# Design review: a nanobody against a 2Fe-2S ferredoxin

The target is a 2Fe-2S ferredoxin from Pseudomonadota, and the chain shown may be one domain of it.

Target sequence: MAPSYDFHIFICQNQRDESHPLGCCLSKGSDKLLDYMKTRVKELGIKNIRINKSGCLDQCKKGPALVIYPEGIWYSPQSVEDIEEIIQSHLLKRKPIEHLFIN

The binder is a nanobody, numbered sequentially along the chain shown rather than by an antibody scheme.

Starting binder sequence: EVQLVESGGGLVQPGGSLRLSCAASGFSIIFNVMAWFRQAPGKEREFVAESLSPSYTNYGASVVGRFTMSRDDSKNTVYLQMNSLRAEDTAVYYCAARTFPVRGRDFDYWGQGTLVTVSS

Predicted structure:
């Protein structure tokens, strides 16, 4: 049987040359944020979500970029504390976190 | 009622080791930021360590590399392993907790403290 997921999460892992003036999501720490989120979801026993890495989500200037479906809500988490807030509010309580929105 | 109870303090020689425990009741530590602070006589309370999750811990500059914080979620308990102890580590050590992640809030819950004395 195919698993049932309430949320699909995509975290940008786009990588550019270190000398690139705009940088990339990976150089801005998106790999640490992905690792934290995957580990934390497992620690909390959350089973209704799928976390995916993705290439460029066209938000590198605003990165690190993270999007959650089905709502289509975009976040720019800057720290593992931001990731934890997304987990506990958006994923566990179904309450998006406006202060972390991209834009 | 939320309670945090520290134990494991005592007298230890410089260069020695000591392990502190903090047993929590009234809440589950897995959803909270757990931390250790210390206060030496006549000084302000100093940040020692915090655990955002079992796999993510931050340390104060004065203890990094010497102290290790850990959690046992099944026992609702956090620990502080203190190695290479120095006289300046003498203090009352406090366990603390706050709802994670809450912007702008201080730690909401504090234990009574356990005394650590590092002396020859």
């Amino acid at each position: 049987m195919a698993p049932s997921y309430d949320f699909h999460i995509f975290i940008c892992q786009n990588q550019r040359d270190e000398s690139h003036p705009l940088g990339c999501c990976l150089s801005k720490g998106s790999d640490k944020l992905l690792d934290y989120m995957k580990t934390r979801v497992k620690e909390l026993g959350i089973k209704n979500i799928r976390i995916n890495k993705s290439g460029c989500l066209d938000q590198c200037k605003k990165g690190p970029a993270l999007v959650i479906y089905p709502e289509g809500i975009w976040y720019s988490p800057q720290s593992v504390e931001d990731i934890e807030e997304i987990i506990q509010s958006h994923l566990l309580k179904r309450k998006p976190i406006e202060h972390l929105f991209i834009n | 009622e939320v309670q945090l109870v520290e134990s494991g303090g005592g007298l230890v020689q410089p260069g020695g080791s000591l392990r502190l425990s903090c047993a929590a009741s009234g809440f589950s530590i897995i959803f909270n930021v757990m931390a250790w602070f210390r206060q030496a006589p006549g000084k302000e309370r100093e940040f020692v360590a915090e655990s955002l999750s079992p796999s993510y811990t931050n340390y104060g500059a004065s203890v990094v590399g010497r102290f290790t914080m850990s959690r046992d979620d099944s026992k609702n308990t956090v620990y502080l392993q203190m190695n290479s102890l120095r006289a300046e580590d003498t203090a009352v050590y406090y366990c603390a907790a706050r709802t994670f992640p809450v912007r702008g809030r201080d730690f909401d819950y504090w234990g009574q403290g356990t005394l650590v004395t590092v002396s020859s």

Every verdict on binding below rests on a computed estimate of the interface, and the structures are models too; nothing here was measured.

## 1. p.Ile30Leu, p.Leu52Asn, p.Ser53Ala and p.Pro54Glu

The combination of p.Ile30Leu, p.Leu52Asn, p.Ser53Ala and p.Pro54Glu appeared strongly detrimental to predicted binding, so the starting sequence remained the working design. In it, Ile30 in CDR1 lay against target Leu44 and made a backbone hydrogen bond to target Arg40. In CDR2, Leu52 rested on target Glu81, Ser53 on Arg40 and Pro54 on Glu43. The variant's own contacts could not be read, because the model did not place it reliably. Glu54 would bring a negative charge towards Glu43, a likely contributor, but the four substitutions cannot be separated.

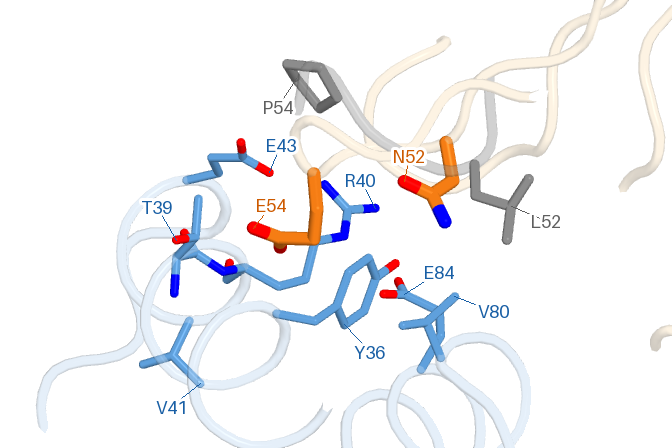
Close-up of p.Pro54Glu and p.Leu52Asn, with the variant laid onto the earlier design's pose; old side chains are gray, new ones orange, and target residues Tyr36, Thr39, Arg40, Val41, Glu43, Val80 and Glu84 blue. The close-ups each come from a single predicted structure, whose polar contacts are dashed; a bond that most other predictions lack is treated as absent in the text.

## 2. p.Phe31Ile and p.Ser53Arg

Together, p.Phe31Ile and p.Ser53Arg are expected to weaken binding severely, and neither was carried forward. Phe31, in CDR1 of the working design, covered target Leu44 and made a backbone hydrogen bond to target Gln88. Ser53 in CDR2 sat against target Arg40. No dependable placement was obtained for the pair, so the replacement contacts are unknown. Arg53 would probably meet the like charge of Arg40, but Ile31 changed at the same time and may share the blame.

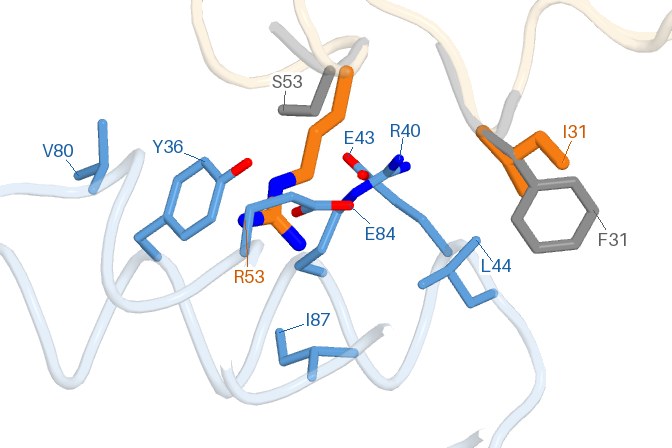
Close-up of p.Phe31Ile and p.Ser53Arg, with the variant laid onto the earlier design's pose, near target residues Tyr36, Arg40, Glu43, Leu44, Val80, Glu84 and Ile87.

## 3. p.Ile30Arg

Binding to the target was what was examined for the p.Ile30Arg variant, and the result was a predicted loss relative to the working design, which stayed unchanged. This was a single substitution, so the loss belongs to it in this sequence. Ile30 had offered a nonpolar side chain to target Leu44, while its backbone was hydrogen-bonded to target Arg40. What Arg30 did instead could not be determined with confidence, and the contacts therefore give no secure reason for the loss.

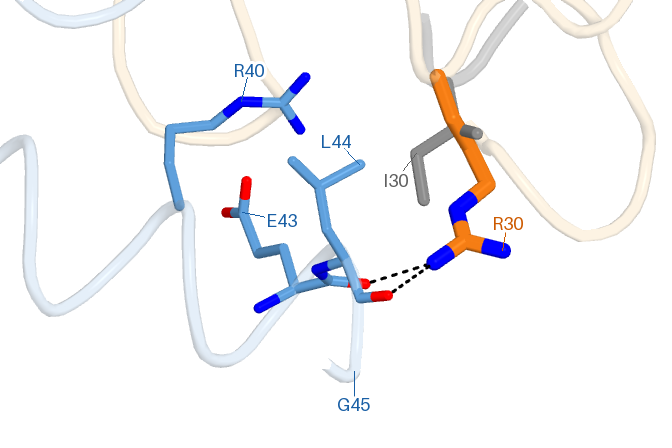
Close-up of p.Ile30Arg near target residues Arg40, Glu43, Leu44 and Gly45.

## 4. p.Ile30Leu and p.Tyr56Ala

The pairing of p.Ile30Leu with p.Tyr56Ala appeared highly detrimental to predicted binding, and the working design was kept. Tyr56, in CDR2, had laid its ring over target Tyr36 and Val80; Ile30 had its contacts with target Leu44 and Arg40. The model gave no trustworthy position for the variant. Leucine resembles isoleucine in size and polarity, whereas alanine is far smaller than tyrosine, so the lost ring is the more plausible cause. The pair was not split to check.

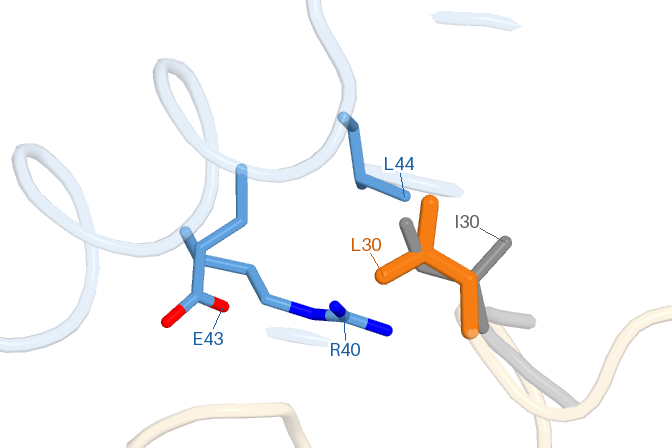
Close-up of p.Ile30Leu, with the variant laid onto the earlier design's pose, near target residues Arg40, Glu43 and Leu44.

## 5. p.Pro101Phe and p.Phe107Tyr

Together, p.Pro101Phe and p.Phe107Tyr are expected to improve binding by a large margin, and both entered the working design. Residue 101 is in CDR3, where Pro101 had touched target Glu85. Phe101 kept that contact and added target Gln88. Residue 107, also assigned to CDR3, had no lasting target contact either before or after. The larger aromatic surface at 101 is a reasonable explanation for the gain, although the contribution of Tyr107 was not isolated.

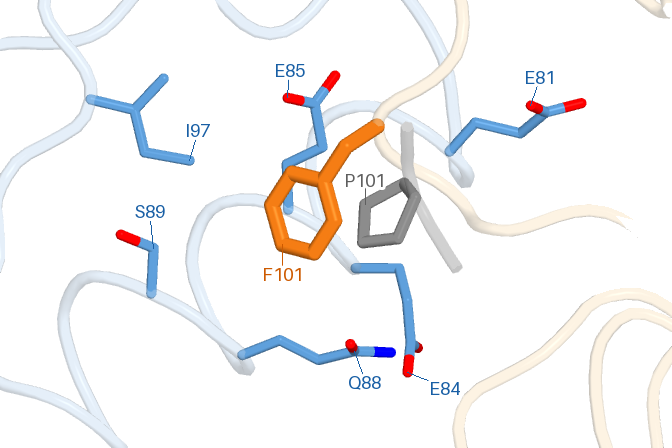
Close-up of p.Pro101Phe near target residues Glu81, Glu84, Glu85, Gln88, Ser89 and Ile97.

## 6. p.Ile30Glu, p.Phe31Trp, p.Phe100Arg and p.Phe101Thr

Binding to the target was what was examined for the variant with p.Ile30Glu, p.Phe31Trp, p.Phe100Arg and p.Phe101Thr, and the result was a large predicted loss relative to the working design. None was retained. Before the change, Phe31 met target Leu44 and Gln88, Phe100 covered target Glu81 and Glu84, and Phe101 covered Glu85 and Gln88. Ile30 still contacted Leu44 and Arg40. The variant's pose was too uncertain to interpret. Removing two aromatic rings from CDR3 probably hurt, but four simultaneous substitutions leave the shares unknown.

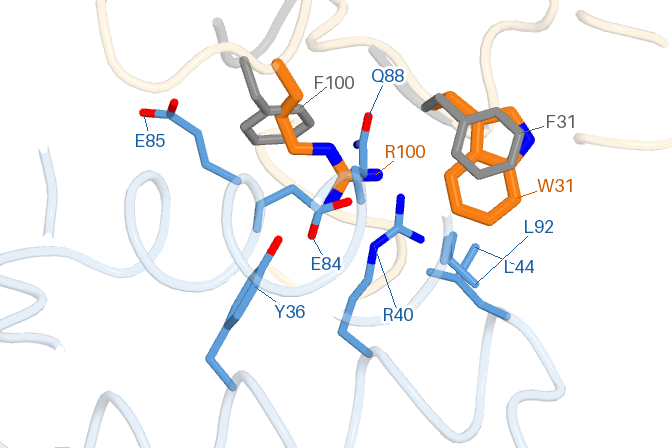
Close-up of p.Phe100Arg and p.Phe31Trp, with the variant laid onto the earlier design's pose, near target residues Tyr36, Arg40, Leu44, Glu84, Glu85, Gln88 and Leu92.

## 7. p.Val102Asn

The substitution p.Val102Asn appeared beneficial to predicted binding, a plain gain, and it joined the working design. Residue 102 is in CDR3, beside the contact-making Phe101. Neither Val102 nor Asn102 held a steady contact with the target. The exchange replaced a nonpolar side chain with a polar one, but the contacts do not explain why that helped.

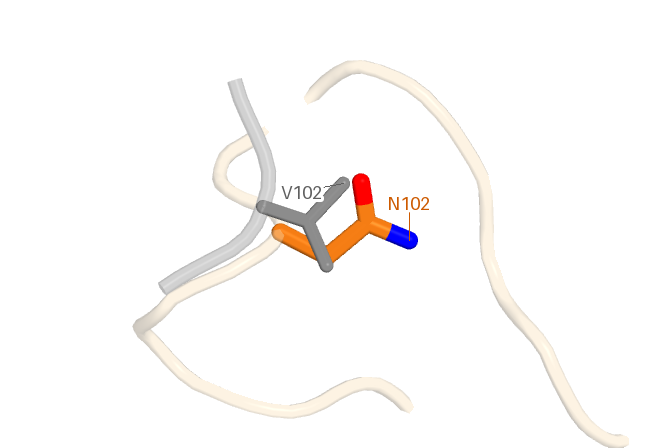
Close-up of p.Val102Asn, with no target residue close enough to be drawn.

## 8. p.Asp106Asn

The substitution p.Asp106Asn is expected to leave binding about as it was, and the working design was not changed. Asp106, late in CDR3, had no steady target contact, and neither did Asn106. The substitution removed a negative charge while keeping a polar side chain of similar size. With no direct contact gained or lost, a near-neutral prediction is unsurprising.

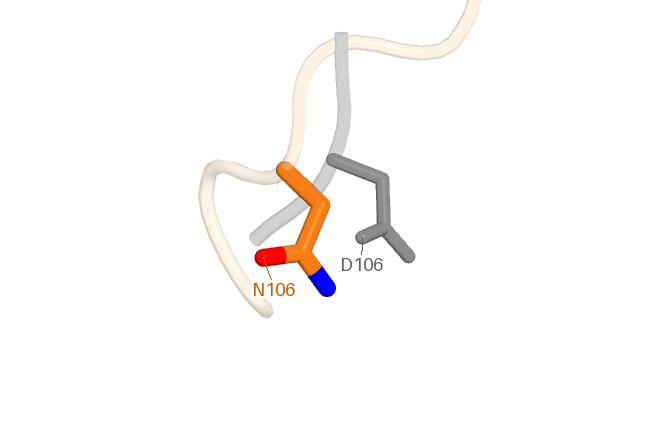
Close-up of p.Asp106Asn, with no target residue close enough to be drawn.

## 9. p.Ser53Pro and p.Phe101Ser

Binding to the target was what was examined for the p.Ser53Pro and p.Phe101Ser variant, and the result was a large predicted loss relative to the working design, which was retained. Ser53 in CDR2 had touched target Arg40. Phe101 in CDR3 by now spanned target Glu85, Gln88 and Ser89. The variant could not be positioned dependably. Serine is much smaller than phenylalanine and would probably cover less of that surface, but Pro53 may also have contributed.

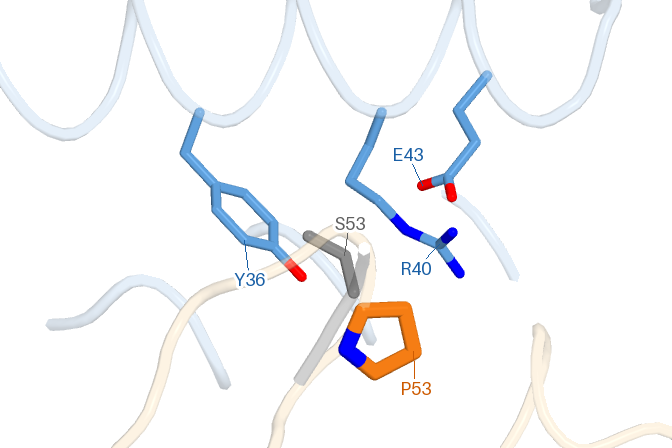
Close-up of p.Ser53Pro near target residues Tyr36, Arg40 and Glu43.

## 10. p.Phe31Asn, p.Asn58Thr, p.Thr99Ser and p.Phe101Ser

The set p.Phe31Asn, p.Asn58Thr, p.Thr99Ser and p.Phe101Ser appeared severely detrimental to predicted binding, and none was adopted. Here the modelled contacts could be compared. Asn31 made only marginal contact with target Leu44 and Gln88, without the backbone hydrogen bond Phe31 had made to Gln88. Ser101 scarcely reached Glu85. Positions 58 and 99 had no steady target contact before or after. Elsewhere, binder Leu52 gained target Val80, while Ser55 lost its backbone hydrogen bond to Glu43 and Phe100 lost Glu81. Loss of aromatic surface at 31 and 101 is the likeliest reason, with the two effects inseparable.

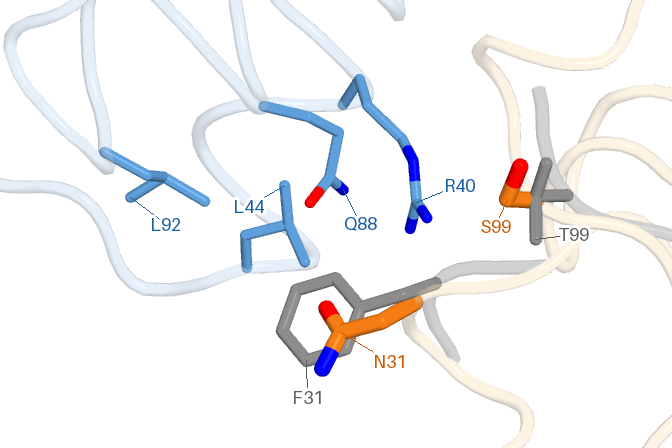
Close-up of p.Phe31Asn and p.Thr99Ser near target residues Arg40, Leu44, Gln88 and Leu92.

## 11. p.Phe31Thr and p.Thr57Leu

Together, p.Phe31Thr and p.Thr57Leu are expected to leave binding roughly as it was, and the working design stood. Thr31 gave up the contact with target Leu44 but preserved both the backbone hydrogen bond and the side-chain contact with Gln88. Position 57, in CDR2, had no steady target contact with either residue. Binder Ser55 lost its backbone hydrogen bond to target Glu43. Retaining the Gln88 contacts may have limited the damage, though Leu57 could have masked a cost at 31.

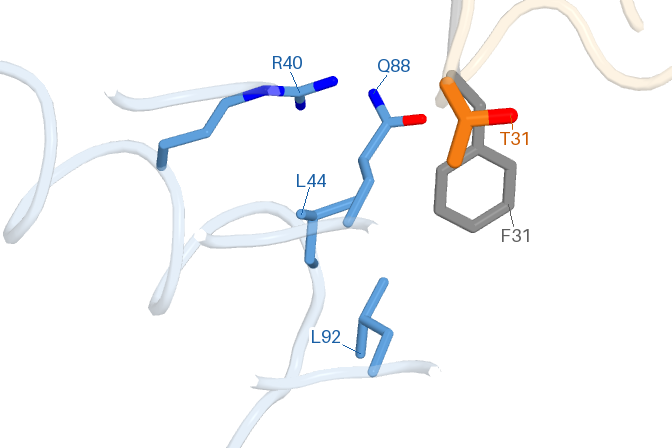
Close-up of p.Phe31Thr near target residues Arg40, Leu44, Gln88 and Leu92.

## 12. p.Arg103Tyr

Binding to the target was what was examined for the p.Arg103Tyr variant, and the result was a large predicted loss relative to the working design, which was kept. Arg103, in CDR3, had formed salt bridges with target Asp82 and Glu85 and also lay against Glu85 and His99. Tyr103 had no reliably modelled position. Tyrosine is neutral and cannot replace those salt bridges, which probably accounts for much of the loss. No other substitution was present to confuse the result.

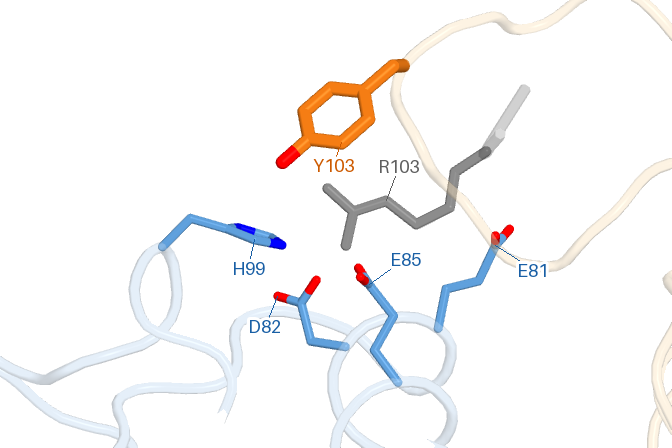
Close-up of p.Arg103Tyr, with the variant laid onto the earlier design's pose, near target residues Glu81, Asp82, Glu85 and His99.

## 13. p.Tyr56Ser and p.Phe101Pro

The pair p.Tyr56Ser and p.Phe101Pro appeared strongly detrimental to predicted binding, so the working design did not change. Tyr56 had covered target Tyr36 and Val80 from CDR2, while Phe101 had covered Glu85, Gln88 and Ser89 from CDR3. The new contacts could not be established. Both substitutions removed an aromatic ring from the interface, a probable cause of the loss, but their separate costs remain unknown.

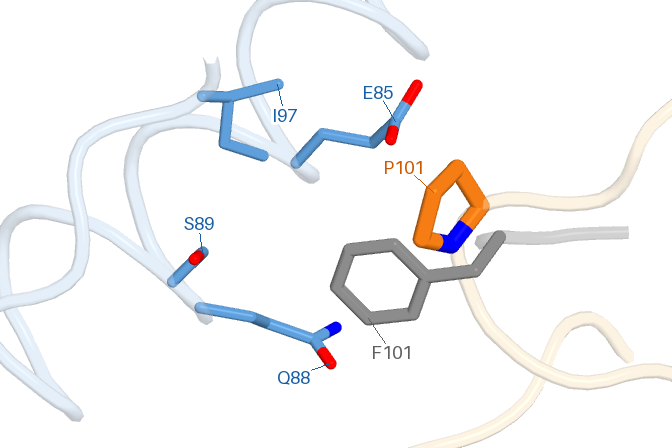
Close-up of p.Phe101Pro, with the variant laid onto the earlier design's pose, near target residues Glu85, Gln88, Ser89 and Ile97.

## 14. p.Ser28Pro, p.Ile30Arg, p.Thr57Ile and p.Asp106Asn

Together, p.Ser28Pro, p.Ile30Arg, p.Thr57Ile and p.Asp106Asn are expected to improve binding, and all four entered the working design. Arg30 kept the backbone hydrogen bond to target Arg40 and exchanged nonpolar contact with Leu44 for a side-chain hydrogen bond to that residue's backbone. The other three positions had no steady target contact before or after. The new polar contact may have helped, but p.Ile30Arg alone was unfavorable in the starting sequence, so the benefit may depend on its companions or the altered CDR3.

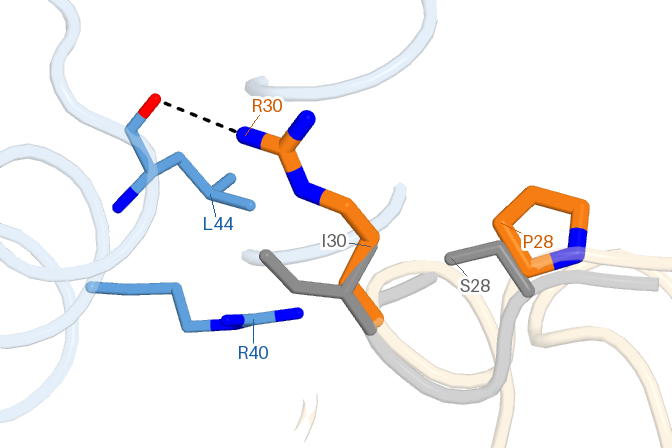
Close-up of p.Ile30Arg and p.Ser28Pro near target residues Arg40 and Leu44.

## 15. p.Arg30Ile and p.Phe101Ser

Binding to the target was what was examined for the p.Arg30Ile and p.Phe101Ser variant, and the result was a predicted loss relative to the working design, which was retained. Ile30 restored the nonpolar contact with target Leu44 and kept the backbone bond to Arg40. Ser101 met Glu85 only marginally and lost Gln88 and Ser89. Binder Phe31 also lost Leu92, and Arg103 lost His99; the close approach of like-charged binder Glu50 and target Glu81 disappeared. Serine's small size probably contributed, but the reversal at 30 was not tested separately.

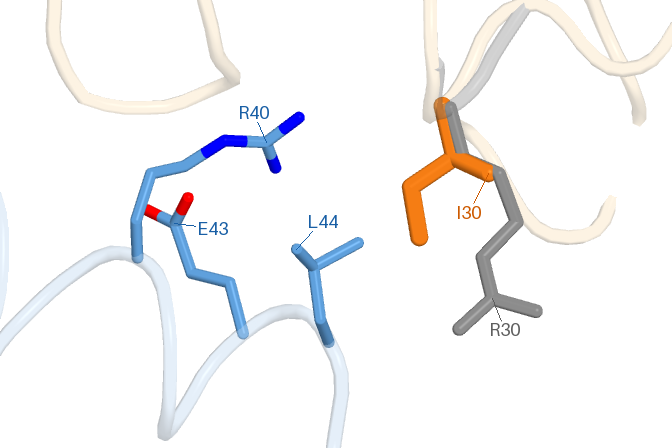
Close-up of p.Arg30Ile near target residues Arg40, Glu43 and Leu44.

## 16. p.Ser53Val and p.Ser55Arg

The pair p.Ser53Val and p.Ser55Arg appeared severely detrimental to predicted binding, and the working design was left intact. In CDR2, Ser53 had rested against target Arg40, and Ser55 had bonded to Glu43 through both its backbone and its side chain. The variant's contacts could not be resolved. Arg55 has a charge opposite to Glu43, yet it is much bulkier than serine and may not fit there. Val53 remains a possible contributor.

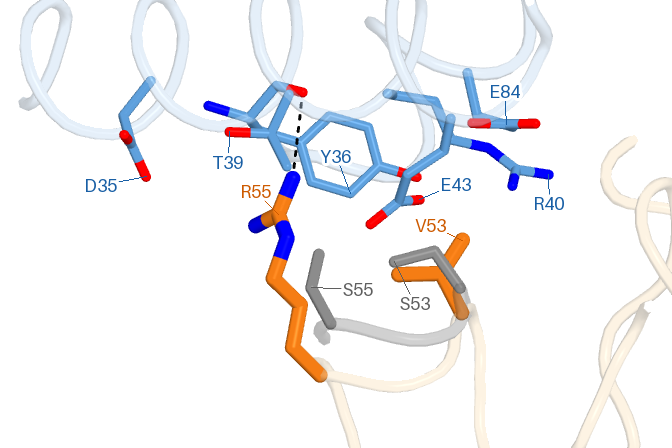
Close-up of p.Ser55Arg and p.Ser53Val near target residues Asp35, Tyr36, Thr39, Arg40, Glu43 and Glu84.

## 17. p.Phe100Arg

The substitution p.Phe100Arg is expected to weaken binding severely, and it was not carried forward. Phe100 had covered target Glu81 and Glu84 from CDR3; Arg100 held no steady target contact despite those nearby acids. Phe101 shifted to Glu81 and Glu84 but gave up Gln88 and Ser89, and Phe31 lost Leu92. The loss of aromatic coverage probably outweighed any attraction from the new positive charge.

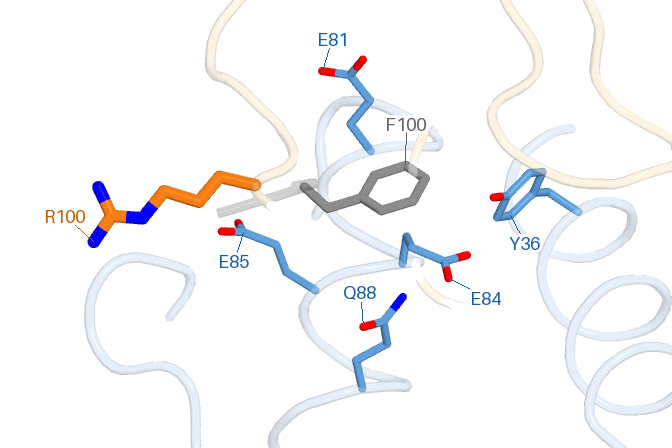
Close-up of p.Phe100Arg near target residues Tyr36, Glu81, Glu84, Glu85 and Gln88.

## The resulting design

The best design overall was the one set by variant 14. It is predicted to bind far better than the starting sequence, with moderate confidence in its modelled interface.

Final binder sequence: EVQLVESGGGLVQPGGSLRLSCAASGFPIRFNVMAWFRQAPGKEREFVAESLSPSYINYGASVVGRFTMSRDDSKNTVYLQMNSLRAEDTAVYYCAARTFFNRGRNYDYWGQGTLVTVSS

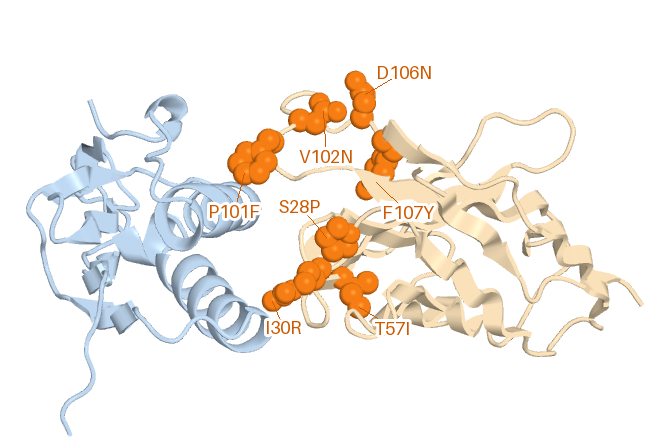
The whole final complex, with the target pale blue, the binder pale orange, and the side chains that differ from the start shown as orange spheres.

## What this target wants from a binder

The predictions favor a CDR3 that combines aromatic surface with positive charge against the target's acidic stretch, Glu81 to Glu85. Phe100 and Arg103 have the clearest support, since each was replaced alone at a large predicted cost. Phe101 is also favored, reaching Glu85, Gln88 and Ser89; serine, threonine and proline there all accompanied losses, though always alongside other substitutions. Arg98 and Arg105 form modelled salt bridges with Glu81 and merit keeping, although neither was tested.

In CDR2, the predictions favor an aromatic Tyr56 over target Lys32, Tyr36 and Val80, and small serines at 53 and 55 near Arg40 and Glu43. Every alternative at these positions came in a losing combination, so the individual requirements are uncertain. Leu52 and Pro54 complete this patch, with similarly limited evidence.

In CDR1, position 31 seems to benefit from keeping its backbone bond to Gln88; an aromatic side chain adds contact but may not be essential, given the near-parity with threonine. Position 30 depends on context: arginine lost alone in the starting sequence but belonged to the later winning combination.

The substitutions to avoid are those that strip aromatic rings from 100 or, probably, 101 and 56, or that remove the positive charge at 103. Extra negative charge facing the acidic stretch is also a reasonable concern; Glu50 already sits close to Glu81 and has not been tested.